A tyrosine sits on one helix of phosphoribosyl-ATP pyrophosphatase from Mycobacterium bovis, with a tryptophan next door and a glutamine one turn away. It belongs to the largely helical site against which this nanobody was designed. All structures here were computed, and so was every verdict on whether a change strengthened binding, weakened it or left it alone.

The target: MQQSLAVKTFEDLFAELGDRARTRPADSTTVAALDGGVHALGKKLLEEAGEVWLAAEHESNDALAEEISQLLYWTQVLMISRGLSLDDVYRKL

The starting nanobody: QLQLVESGGGLVQAGGSMRLSCAASRNIDFFAVGWHRQAPGKQRELVAKIVGTVINYADSVKGRFTISRDNTKNTVYLQMNSLKVEDTAVYYCAAQIGDGFPLYWGQGTQVTVSS

Folding the sequences together gives this model.
């Protein structure tokens, strides 16, 4: 039996968000974001990318890591919005 | 880092009103935001939250409490009307960037409702 670590991976987050998109709990921020449409998601993604840039220039590594994690979240929501899988994106790397 | 600072708590008589404020240290326009409370000897419970355009209230406060946000001030409010002794608790502001992320918590503000 492997003891669970406190680290959530990109793949773990994607699975969690995908489950939320499918089951649509009323209190899901992901469902709310998806229902807002792809235009709003694009704007949120750009805003968070800006926060990453400002953090890289002016803030601690810890703050920068926090902003990057948030950018990853919005990227995944956009992927789910368009029905992209992790493999769809990984094949382009 | 996001910091949340509550204010506006204190002593109020039953039937009275009070407004709590939560000042955020950065823009929280896209965060899920809310208020929780913890009465003595009880578990912390959700009072009200805003998720996108959806607002949810605990049944015990519906019709009496109103959550709102002022994005120009990075501030979340809880307007509490028709207060009851049972509303006595420490009230905590909470914010979350999205599903799967931890909640950010304020330090709490005491609300005491006397008869």
């Amino acid at each position: 039996m492997q003891q669970s670590l406190a680290v959530k991976t990109f793949e773990d987050l994607f699975a969690e968000l995908g489950d939320r998109a499918r089951t649509r709990p009323a209190d899901s921020t992901t469902v709310a974001a998806l229902d807002g449409g792809v235009h709003a998601l694009g704007k949120k993604l750009l805003e968070e990318a800006g926060e990453v840039w400002l953090a890289a220039e002016h803030e601690s590594n810890d703050a920068l890591a926090e902003e990057i994690s948030q950018l990853l979240y919005w990227t995944q929501v956009l992927m789910i919005s368009r029905g992209l899988s992790l493999d769809d994106v990984y094949r382009k790397l | 880092q996001l910091q949340l600072v509550e204010s506006g708590g204190g002593l109020v008589q039953a039937g009275g009103s009070m407004r709590l404020s939560c000042a955020a240290s950065r823009n929280i326009d896209f965060f899920a935001v809310g208020w929780h409370r913890q009465a003595p000897g009880k578990q912390r419970e959700l009072v009200a939250k805003i998720v996108g355009t959806v607002i949810n209230y605990a049944d015990s406060v519906k019709g009496r409490f109103t959550i709102s946000r002022d994005n120009t001030k990075n501030t979340v409010y809880l307007q509490m009307n028709s207060l009851k002794v049972e509303d006595t608790a420490v009230y905590y502001c909470a914010a979350q960037i999205g599903d799967g992320f931890p909640l950010y918590w304020g330090q709490g503000t005491q609300v005491t409702v006397s008869s």

Residues are numbered sequentially along each chain, not by an antibody scheme. At the start, the nanobody's CDR3 laid I97 against target Q70 and F101 against target S69, Q70 and Y73. In CDR1, F30 rested on target K44 and R26 formed a salt bridge with target E67, while K49 in CDR2 paired with target D27.

The first mutant, F30R/K49Y/F101T, gave a predicted loss. It could not be placed reliably on the target, so its contacts are unknown. Giving up two aromatic contacts and a salt bridge together is a plausible cause.

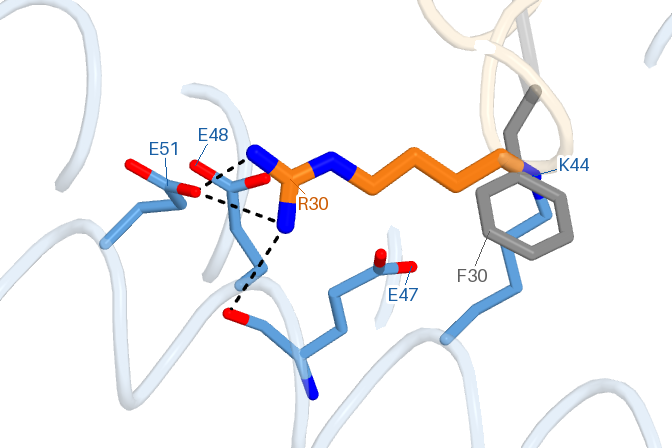
F30R near target K44, E47, E48 and E51, with the old side chain gray, the new one orange and target residues blue. Each close-up shows one of several predicted models, with close polar atoms joined by dashes; the text goes by what most predictions agree on, which may be fewer bonds.

With A32G/V54T/F101S, predicted affinity increased, making this the best design so far. In CDR2, T54 hydrogen-bonded to the backbone of target A26, which a valine side chain cannot do. Position 32 still only grazed target T29, and S101 gave up the phenylalanine's packing. Elsewhere, binder N27 and D29 gained hydrogen bonds to target K44. The new bonds may have outweighed the lost ring, though no single replacement can take the credit.

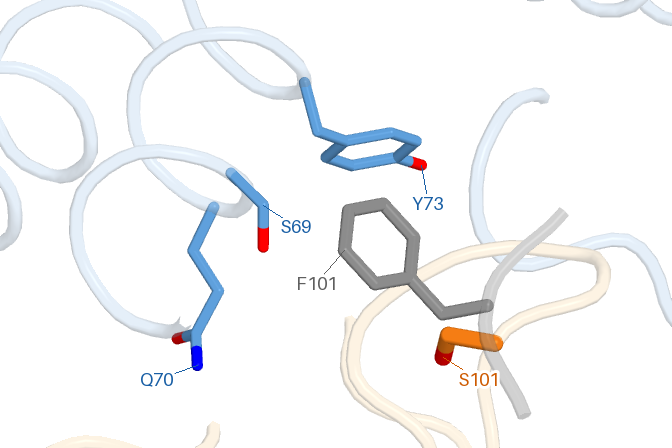
F101S beside target S69, Q70 and Y73.

F30G/T54I/I97V made predicted binding far weaker. No dependable model of the complex emerged, but the old contacts suggest why. F30 had nestled among target A32, A33, G36, A40, K44 and W74, a space glycine cannot fill, and isoleucine lacks the hydroxyl that T54 offered to target A26.

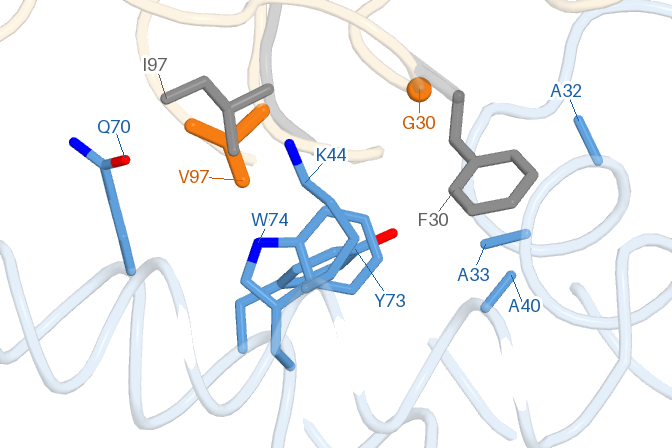
F30G and I97V with target A32, A33, A40, K44, Q70, Y73 and W74.

R26H alone brought a large predicted loss. The arginine had formed a salt bridge with target E48 and leaned on E51. Histidine is shorter and mostly uncharged, so it probably suited this acidic patch poorly, although the mutant's placement was too uncertain to tell.

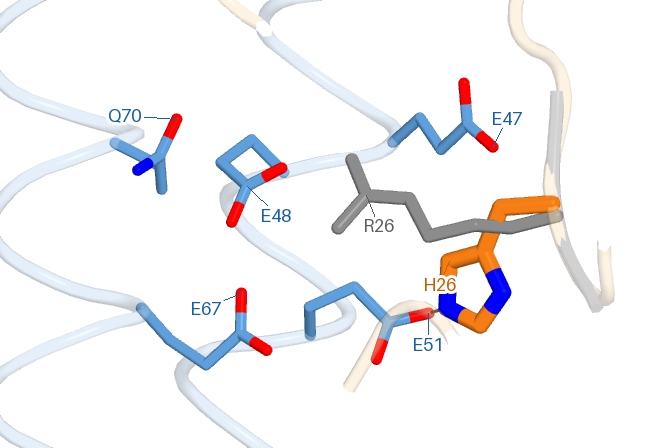
R26H among target E47, E48, E51, E67 and Q70.

F30G/F31L decreased predicted affinity. G30 kept only faint contact with target K44 and W74, while L31, like the phenylalanine before it, hardly met the target. Binder N27 also lost its hydrogen bonds to K44. The missing ring at position 30 seems the likelier cause, since it had done much more packing.

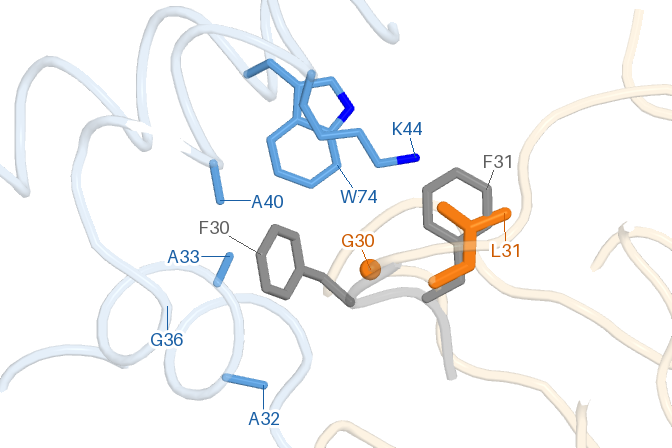
F30G/F31L with target A32, A33, G36, A40, K44 and W74.

For F31Y/I97V, predicted binding was weaker. Y31 hydrogen-bonded to target K44 and lay against K44 and W74, and V97 touched target Y73 and W74 as well as Q70. These added contacts do not explain the result, though binder D29 and F30 both lost their hold on K44.

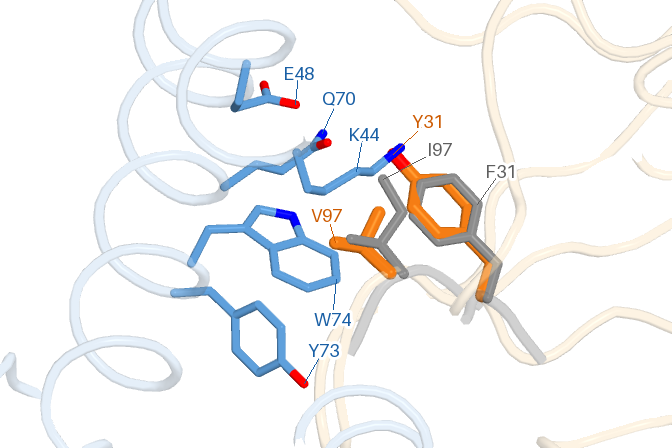
F31Y/I97V near target K44, E48, Q70, Y73 and W74.

G32A/G98F produced a predicted gain and became the best design so far. The restored alanine at 32 still only brushed target T29. In CDR3, however, a glycine that scarcely reached the target gave way to a ring pressed against target Q70 and Y73. That packing probably drove the gain, even as binder D99 lost its hydrogen bonds to target T30.

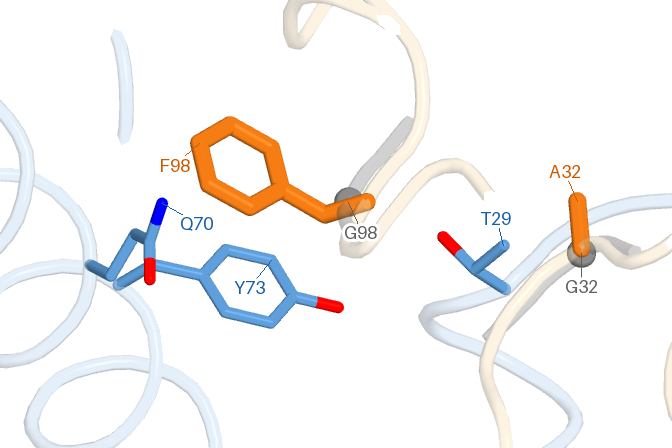
G32A/G98F with target T29, Q70 and Y73.

Adding S101W strengthened predicted binding, and the replacement was carried forward. Serine had made no lasting contact, whereas tryptophan covered target L13, Q70 and Y73. Its broad ring system likely suits this partly nonpolar surface, including a leucine that the original F101 had not packed against. Binder I97 also gained contacts with target T29 and Y73, and R26 formed a salt bridge with target E51, while K49 lost its bridge to target D27.

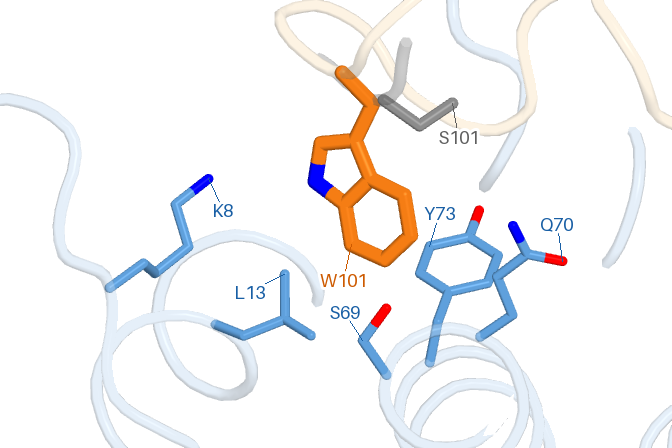
S101W beside target K8, L13, S69, Q70 and Y73.

F98G/W101Q led to a predicted loss. In the best design so far, F98 lay against target L13, E16, L17, R20 and Y73, sharing L13 and Y73 with W101. Glycine and glutamine only skimmed the target, presumably leaving that surface poorly covered.

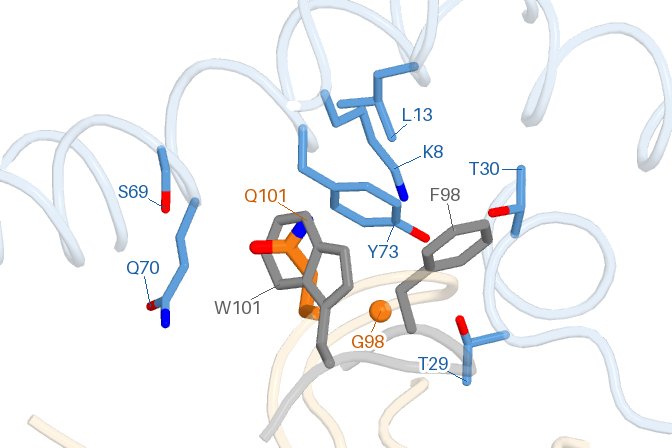
F98G/W101Q with target K8, L13, T29, T30, S69, Q70 and Y73.

After W101T, predicted affinity decreased sharply. Threonine kept none of the packing on target L13, Q70 and Y73, probably because it is too short, and binder R26 lost its salt bridge to target E51. The contacts do not explain why this fared worse than the preceding double replacement.

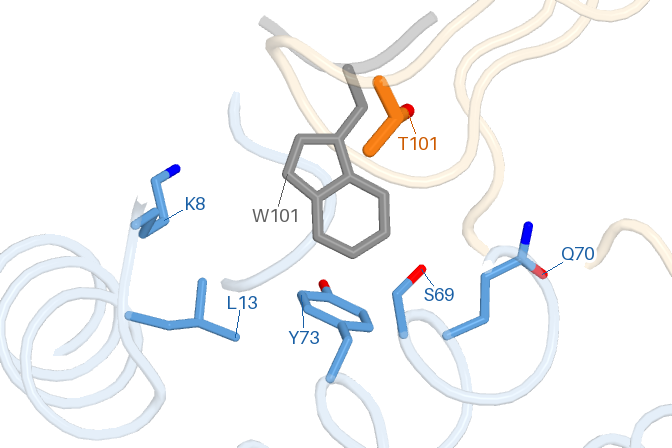
W101T near target K8, L13, S69, Q70 and Y73.

N27W/Y104T left predicted binding about the same, and neither replacement was kept. W27 preserved the backbone hydrogen bond to target K44, added one to E47, and lay along K43, K44 and E47. Meanwhile, T104 lost the tyrosine's hydrogen bonds to target E66 and Q70. A benefit in CDR1 may have cancelled a cost in CDR3.

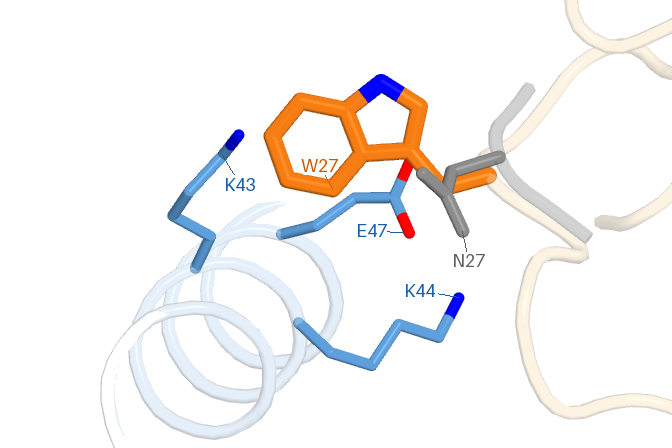
N27W alongside target K43, K44 and E47.

W101R caused a large predicted loss. Arginine formed a salt bridge with target E66 and a hydrogen bond to S69, but abandoned the packing on L13, Q70 and Y73. Binder I97 also lost contacts with target T29 and Y73. New polar bonds apparently could not make up for the tryptophan's flat, nonpolar face.

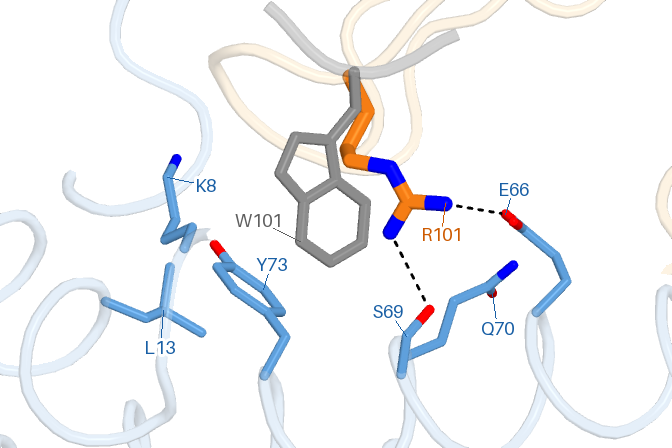
W101R with target K8, L13, E66, S69, Q70 and Y73.

Y104N by itself weakened predicted binding. Asparagine can form hydrogen bonds, but it found no stable partner on the target, suggesting that tyrosine's length was needed to reach target E66 and Q70. This fits the idea of a hidden cost in N27W/Y104T.

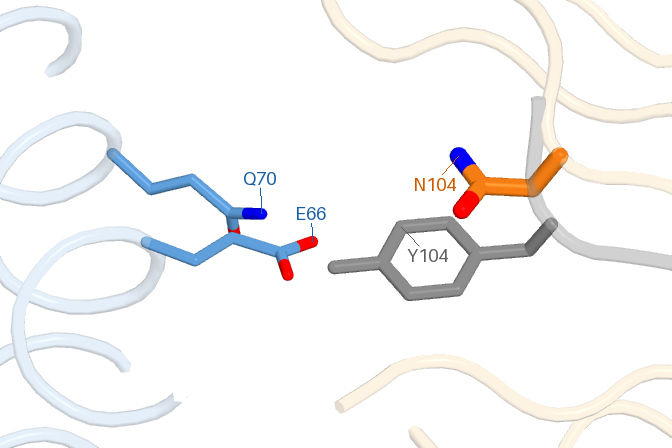
Y104N beside target E66 and Q70.

With F98Q, predicted binding was much weaker. Glutamine hydrogen-bonded to target T29 but gave up the ring's contacts with target L13, E16, L17, R20 and Y73. As at position 101, a polar bond seems to have been a poor trade for aromatic packing.

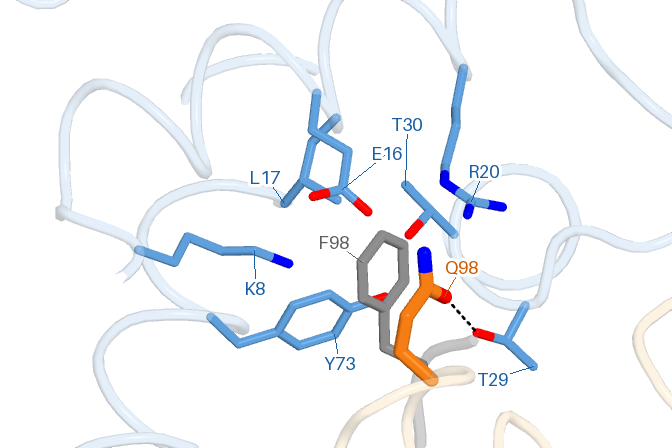
F98Q among target K8, E16, L17, R20, T29, T30 and Y73.

The best design overall was the one reached with S101W. It differed from the start by V54T/G98F/F101W and had far stronger predicted binding, with moderate confidence in its modelled interface.

The final nanobody: QLQLVESGGGLVQAGGSMRLSCAASRNIDFFAVGWHRQAPGKQRELVAKIVGTTINYADSVKGRFTISRDNTKNTVYLQMNSLKVEDTAVYYCAAQIFDGWPLYWGQGTQVTVSS

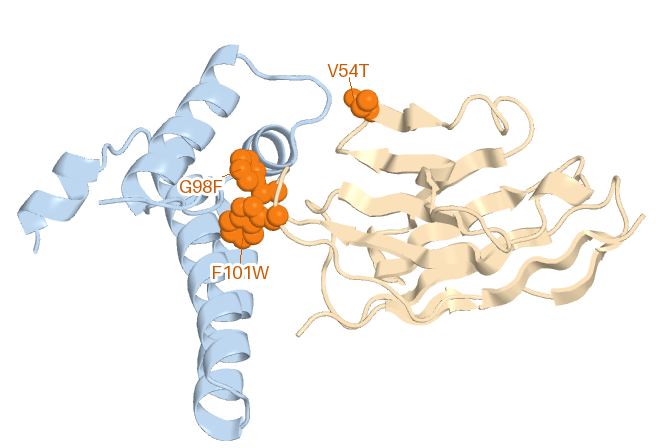
The whole final complex, with the target pale blue, the binder pale orange and the side chains that differ from the start as orange spheres.

Against this target, the predictions favor aromatic side chains at binder positions 98 and 101, where phenylalanine and tryptophan together cover target L13 and Y73, with I97 packing alongside. They also favor an arginine at 26 to face the cluster of target glutamates, and a tyrosine at 104 to reach target E66 and Q70. A phenylalanine at 30, between target W74 and a group of alanines, and a threonine at 54, bonded to the backbone of target A26, look useful too, although both were only changed in combination with other replacements. The things to avoid are shrinking the aromatic residues, weakening the positive charge at 26, and trading the rings at 98 and 101 for polar side chains, even ones that offer a new hydrogen bond or salt bridge.